An exposed β-strand edge poses a double chemical problem for a binder: its backbone needs hydrogen-bond partners, while the greasy side chains around it need shelter from water. This site on Elongin-B offers such an edge, flanked by a helix and loops, and the candidate is a 64-residue minibinder. All structures and outcomes here come from computation, and none has been measured in an experiment.

The target sequence is: MDVFLMIRRKKLTIFTDAKDTTTVLELKKMIEGILKVPPASQMLFNKDSQLMEDETTLAEYGLTSATAKAQCPAPIGLALRKDNGEFEALDLTPYSSPPDLPDVMKSQETNGQEQMDQH

The starting binder is: DDDDDDDDDRGLPYAIVEEINGEEYAYLYVSKGISKKRLRNALIMFFTFLRENKLEKNPIIYIQ

The two are predicted to dock like this:
């Protein structure tokens, strides 16, 4: 059964489909084909920021064709091993600038508009 | 079938986001030999990515 993934590292997002029986190691091998980084130098994280283990299938992490569709692909975080042998921090900084002002005391002062759930 | 995209140069579709003059642009890269089915799915995923990250204004698709 096909599952669809967005694998993000910093500015890069890889779009792929796999099987729910695909192991995390197999996914790392697919990533190696693009990035030329061996699986031992990759860490993958699910949407809950849990480290995904090589021998575990995508289905065991709840990634199925019912939950990971092309119109709703599952997010996966990727961190790579640095030259010093330690892994980089997982950097998923939002692409857009922060909304409005980061001055946290600044609330939305527009007069009584509905909730801020417009997204 | 042996048509899998294991170690081939036909790599997976991917997006890069670059900042140019204070604006972010999303570039989708697809391989020239991509099947129509995989291209369709890549485009669906890419446009979901654009919407979720508010990058819909400046999409660029690049075929390698």
């Amino acid at each position: 059964m096909d599952v669809f993934l967005m694998i993000r590292r910093k500015k890069l997002t890889i779009f792929t489909d796999a099987k729910d029986t695909t192991t995390v190691l197999e996914l790392k091998k697919m990533i190696e084909g693009i990035l030329k980084v061996p699986p031992a130098s990759q860490m993958l994280f699910n949407k809950d920021s849990q480290l995904m283990e090589d021998e575990t299938t995508l289905a065991e992490y709840g990634l199925t064709s019912a939950t990971a569709k092309a119109q709703c692909p599952a997010p996966i975080g990727l961190a790579l091993r640095k030259d010093n042998g330690e892994f980089e921090a997982l950097d998923l900084t939002p692409y857009s600038s922060p909304p409005d002002l980061p001055d946290v005391m600044k609330s939305q002062e527009t007069n009584g508009q509905e909730q801020m759930d417009q997204h | 079938d042996d048509d899998d995209d294991d170690d081939d140069d036909r790599g997976l579709p991917y997006a890069i986001v670059e900042e140019i003059n204070g604006e972010e642009y999303a570039y989708l890269y697809v391989s020239k030999g991509i099947s129509k089915k995989r291209l369709r799915n890549a485009l669906i995923m890419f446009f979901t990515f654009l919407r979720e990250n508010k990058l819909e204004k400046n999409p660029i698709i690049y075929i390698q």

The binder's Pro13, Ala15 and Val17 make backbone hydrogen bonds to the target's Phe15, Thr13 and Lys11, respectively, and a binder helix lies alongside. Each trial is compared with the reference, the best design so far, which is initially the starting binder.

What happens with tyrosine in place of Arg10 and aspartate in place of Glu24? Predicted binding is about the same, so neither is kept. Binder loop position 10 makes no lasting contact either way. The shorter acid at strand position 24 keeps its hydrogen bond to the backbone of the target's Ser96, but leans on that serine instead of Tyr95.

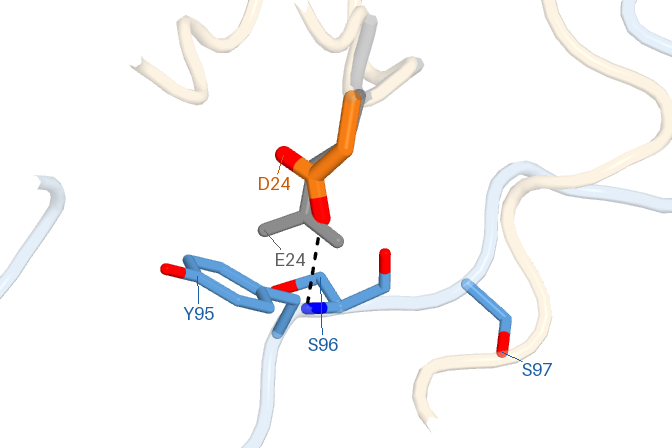
Aspartate in place of Glu24 near the target's Tyr95, Ser96 and Ser97, with the old side chain gray, the new one orange and target residues blue. Here and below, any dashes link polar atoms that lie close in one sampled model; the text follows the consensus of the predictions, so the two can differ.

How does the binder fare with valine in place of Asn53 and alanine in place of Leu55? It is a poorer predicted binder. Valine, on the helix, still meets the target's Tyr95 but loses the hydrogen bond to Ser96, while alanine in the following loop no longer reaches Tyr95. Either loss could matter.

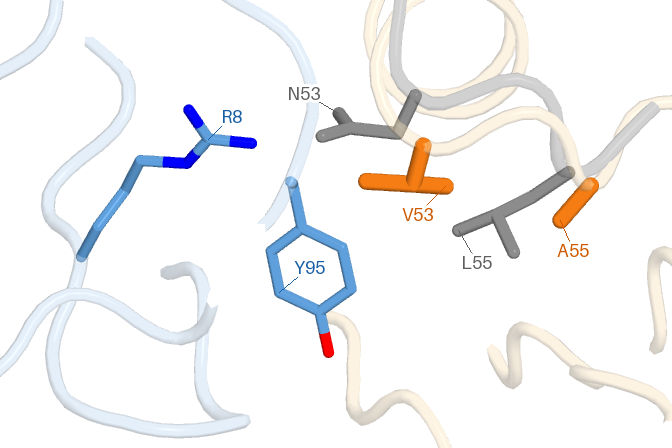
Valine in place of Asn53 and alanine in place of Leu55, with the target's Arg8 and Tyr95.

What about glutamate in place of Asp6 and leucine in place of Asp9? The prediction hardly moves. Both sit in the binder's acidic tail, where position 6 stays clear of the target. Leu9 finds the target's Met30, a sensible hydrophobic pairing that brings no evident benefit.

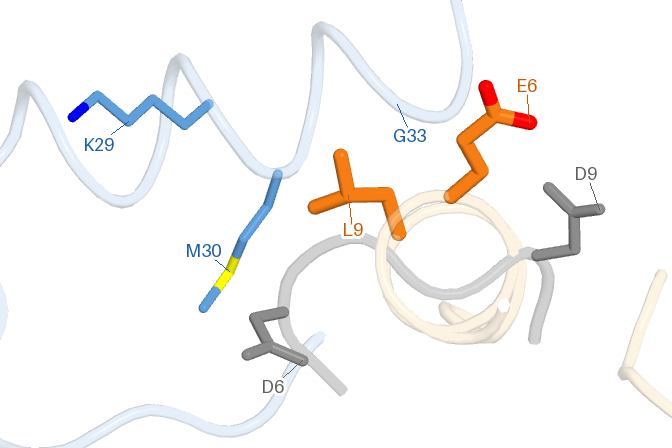
Leucine in place of Asp9 and glutamate in place of Asp6, with the target's Lys29, Met30 and Gly33.

Suppose leucine in place of Asp9 comes with arginine in place of Lys37? Predicted affinity is again level. Leu9 meets the target's Met30, and Arg37 on the binder helix forms a salt bridge to the target's Asp17 that lysine did not. Water may compete too well for these charges for the bridge to add much.

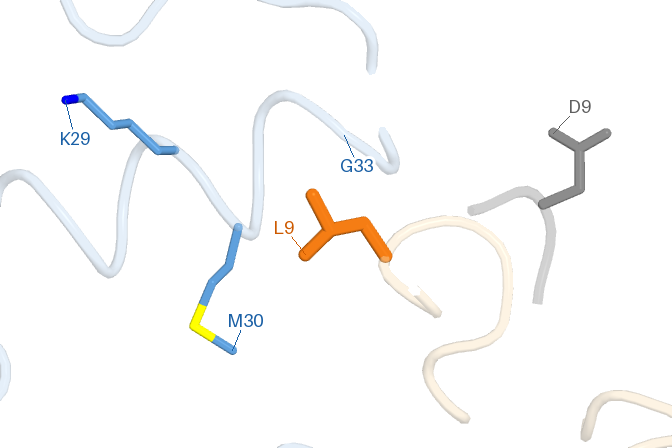
Leucine in place of Asp9, with the target's Lys29, Met30 and Gly33.

What comes of tyrosine in place of Arg10 with phenylalanine in place of Ile60? This design is predicted to bind more tightly and becomes the reference, carrying both substitutions forward. Neither the loop position nor position 60, on the third strand, holds a contact with the target before or after, and binder Glu24 even loses its hydrogen bond to the target's Ser96. The contacts do not explain the gain.

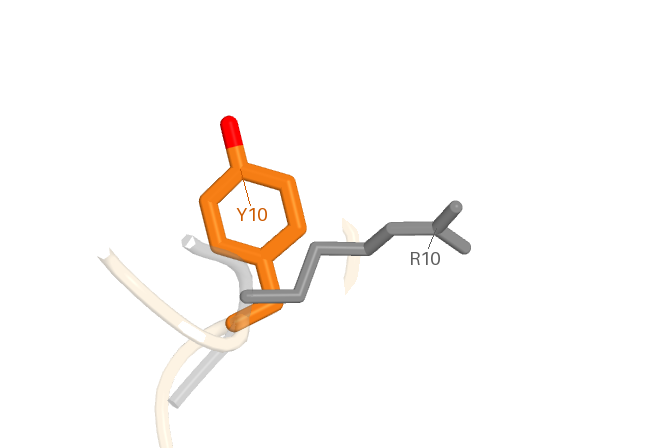
Tyrosine in place of Arg10, with no target residue close enough to draw.

How do valine in place of the binder's Leu12 and leucine in place of Ala15 work out? The result is a far poorer predicted binder. In the loop, Val12 trades the target's Ile14 for Met30 while retaining Thr16 and Ile34. Leu15 keeps the strand pairing but adds bulk against the target's Thr13, and binder Thr48 loses its hold on the target's Gln71 and Pro73. Crowding at position 15 may displace the helix, though valine could share the blame.

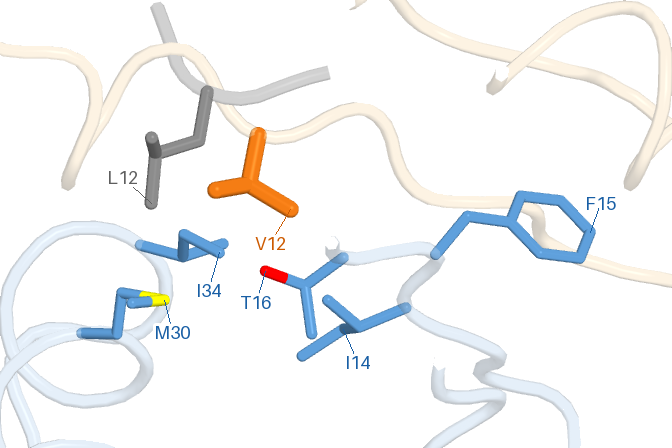
Valine in place of the binder's Leu12, with the target's Ile14, Phe15, Thr16, Met30 and Ile34.

What does the new reference make of leucine in place of Asp9 and aspartate in place of Glu24? Predicted binding is essentially unchanged. Asp9 only grazes the target's Met30 and Ile34, and leucine merely brushes Ile34. Asp24 stays against the target's Tyr95 and lets go of Ser96.

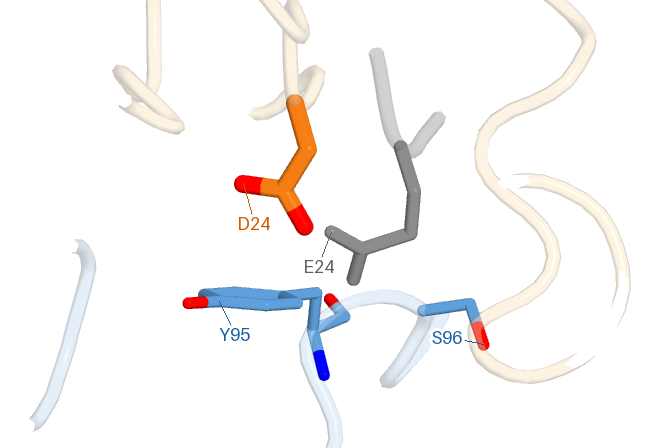
Aspartate in place of Glu24, with the target's Tyr95 and Ser96.

What follows from alanine in place of Pro13 and leucine in place of Asn53? The binder is predicted to bind much more weakly. Ala13 keeps the backbone bond to the target's Phe15 but loses proline's snug contact with it, and Leu53 keeps the target's Tyr95 but drops the bond to Ser96. Binder Leu12 and Leu55 also slip off the target's Ile14 and Tyr95, respectively. Proline's rigidity may help brace the loop, but the two effects cannot be separated.

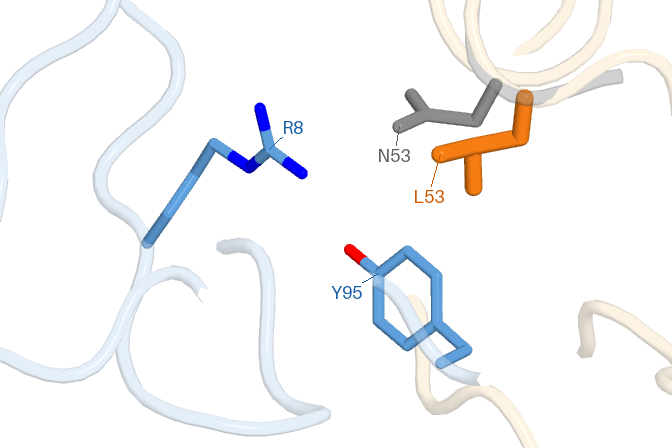
Leucine in place of Asn53, with the target's Arg8 and Tyr95.

And aspartate in place of Glu24 alongside arginine in place of Lys32? This is a better predicted binder, and both substitutions enter the reference. Asp24 only skims the target's Tyr95 and Ser96, where glutamate sat closer, and binder loop position 32 makes no lasting contact with either side chain. The interface offers no clear reason, and neither substitution can claim the credit alone.

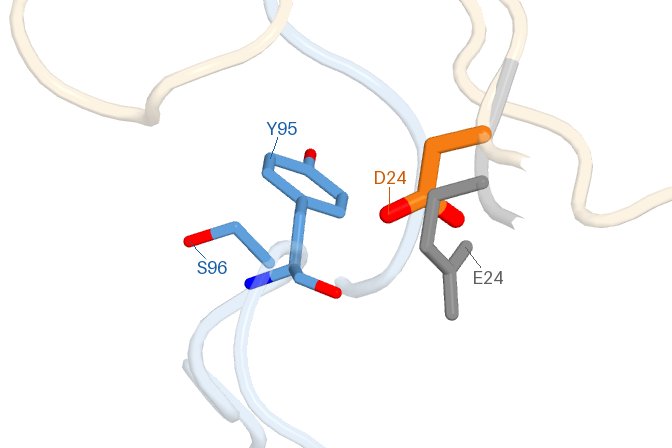
Aspartate in place of Glu24, beside the target's Tyr95 and Ser96.

What is the effect of leucine in place of Asp9 and arginine in place of Ile44? The modelled affinity holds steady. Position 9 stays off the target, while Arg44 on the helix keeps the target's Ala70 and gives up Gln71. Binder Met45 gains a backbone hydrogen bond to Ala70 and binder Asp24 meets the target's Ser97, so gains and losses may cancel.

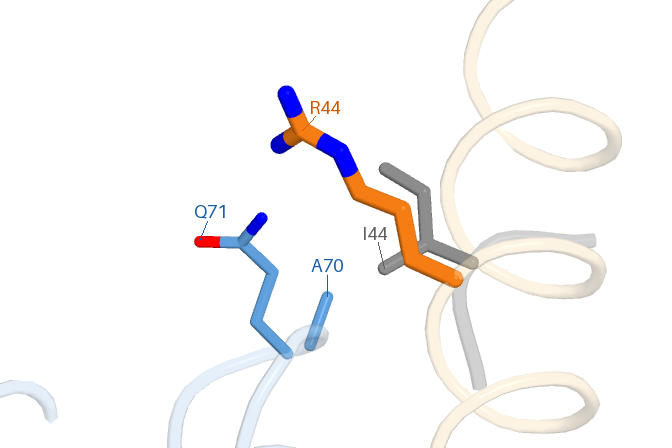
Arginine in place of Ile44, with the target's Ala70 and Gln71.

How about arginine in place of Ile16 and glutamine in place of Glu52? The pair leaves predicted binding about where it was. Ile16, on the pairing strand, rests against the target's Leu12, whereas arginine makes only glancing contact with that leucine and Lys11. Binder helix position 52 grazes the target's Met6 whether charged or neutral.

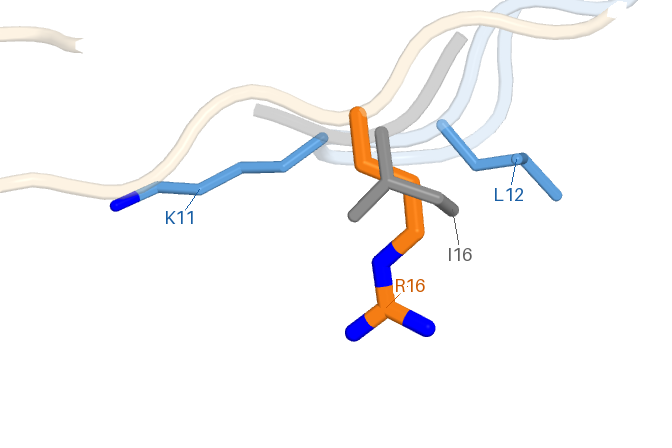
Arginine in place of Ile16, with the target's Lys11 and Leu12.

What if arginine in place of Ile16 is joined by phenylalanine in place of Tyr27? This version is predicted to bind more weakly. Arg16 maintains the contact with the target's Leu12, and position 27, on the second strand, has no lasting target contact with or without its hydroxyl. That hydroxyl might matter within the binder, but the contacts leave the decline unexplained.

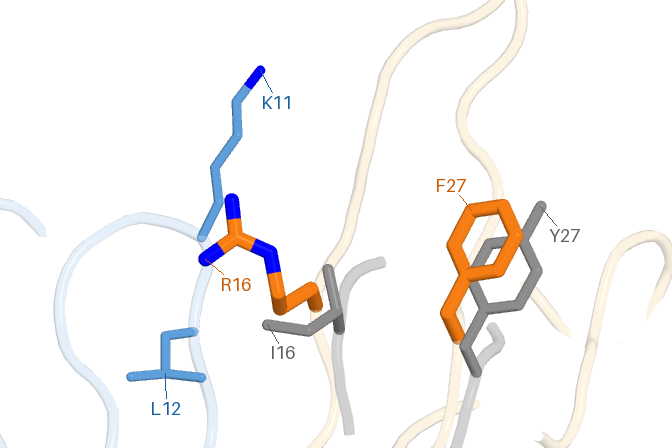
Arginine in place of Ile16 and phenylalanine in place of Tyr27, with the target's Lys11 and Leu12.

Where do leucine in place of Asp9 and arginine in place of Ile16 lead? They make no appreciable difference to predicted binding. Position 9 remains free, and Arg16 swaps isoleucine's firm contact with the target's Leu12 for a light touch on Lys11 and Leu12. Arginine thus seems tolerable here, which casts suspicion on Phe27 in the previous trial.

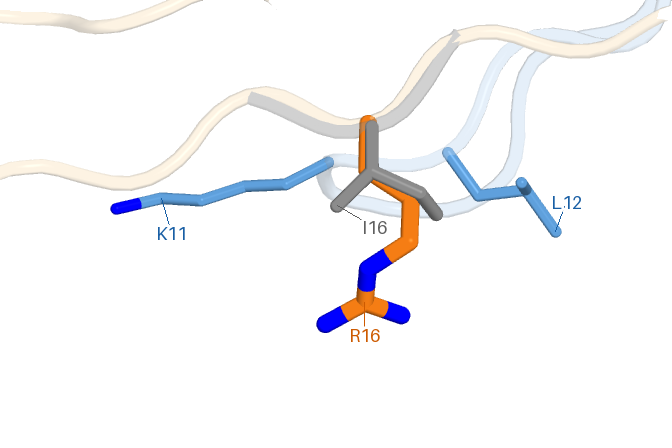
Arginine in place of Ile16, near the target's Lys11 and Leu12.

What results from isoleucine in place of the binder's Leu12 and tyrosine in place of Ala15? Predicted binding is far weaker, and no reliable bound arrangement emerges. In the reference, this leucine nestles among the target's Ile14, Thr16, Met30 and Ile34, and Ala15 lies against the target's Phe15. A tyrosine ring may not fit there, or isoleucine's earlier branch may suit the patch poorly, but the new contacts cannot be read.

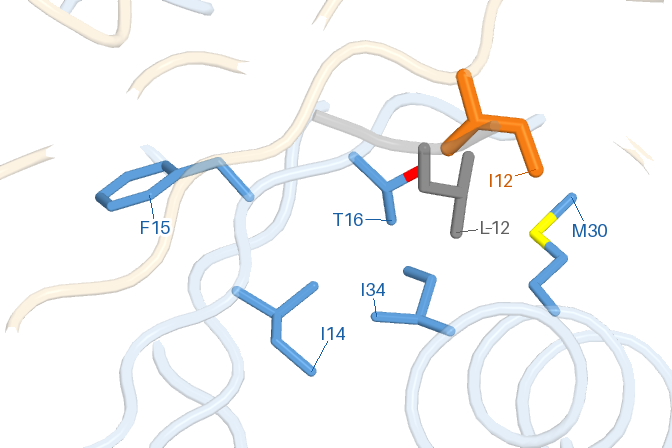
Isoleucine in place of the binder's Leu12, with the target's Ile14, Phe15, Thr16, Met30 and Ile34.

How does the design respond to alanine in place of the binder's Leu12 and methionine in place of Phe46? It becomes a much poorer predicted binder. Ala12 abandons the target's Ile14 and Ile34, only brushing Thr16, Asp17 and Met30, while Met46 on the helix scarcely reaches the target's Phe15. The binder shifts, and its Ala15 takes over from Pro13 in bonding to Phe15. The lost hydrophobic bulk probably helped hold the strands in register.

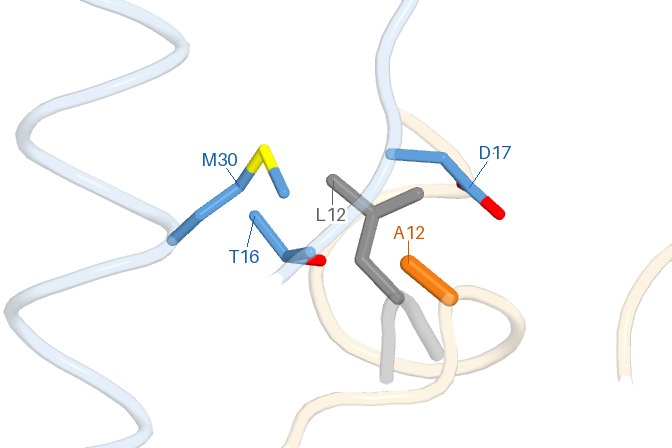
Alanine in place of the binder's Leu12, with the target's Thr16, Asp17 and Met30.

What do proline in place of Asn53 and phenylalanine in place of Leu55 do? The design is predicted to bind far more weakly. Both positions lose the target's Tyr95, as does binder Val17, and the binder moves on the target. Proline lacks a backbone NH and may distort the helix, while phenylalanine may be the wrong shape for leucine's spot.

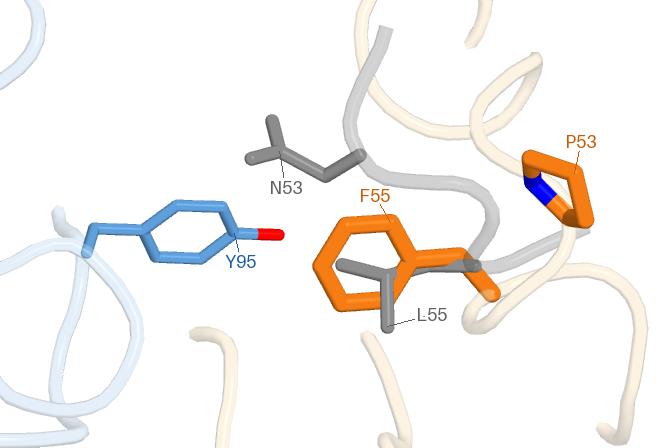
Proline in place of Asn53 and phenylalanine in place of Leu55, with the target's Tyr95.

The best design overall, a better predicted binder than the start and one with a confidently modelled interface, carries Tyr10, Asp24, Arg32 and Phe60: DDDDDDDDDYGLPYAIVEEINGEDYAYLYVSRGISKKRLRNALIMFFTFLRENKLEKNPFIYIQ

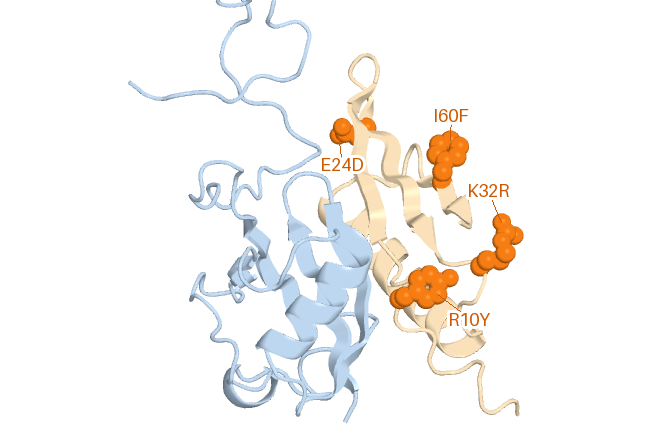
The final complex, with the target pale blue, the binder pale orange and the side chains that differ from the start as orange spheres.

The predictions favor a binder that pairs with the target's strand through Pro13, Ala15 and Val17, with a rigid residue at 13 and a small one at 15. They favor leucine at 12 against the target's Ile14, Thr16, Met30 and Ile34, and large hydrophobic side chains (Leu28, Met45, Phe46 and Phe49) around the target's Phe15. Binder Val17, Phe49, Asn53 and Leu55 surround the target's Tyr95, while Asn41, Ile44 and Thr48 cover its loop at Ala70 and Gln71.

The predicted gains come from outside this core, and added contacts from the tail bring no clear reward. Since substitutions came in pairs, the cautions are inferences: avoid shrinking or reshaping the binder's Leu12, enlarging Ala15, replacing Pro13 or Phe46, removing the hydroxyl of Tyr27, or disturbing Asn53 and Leu55.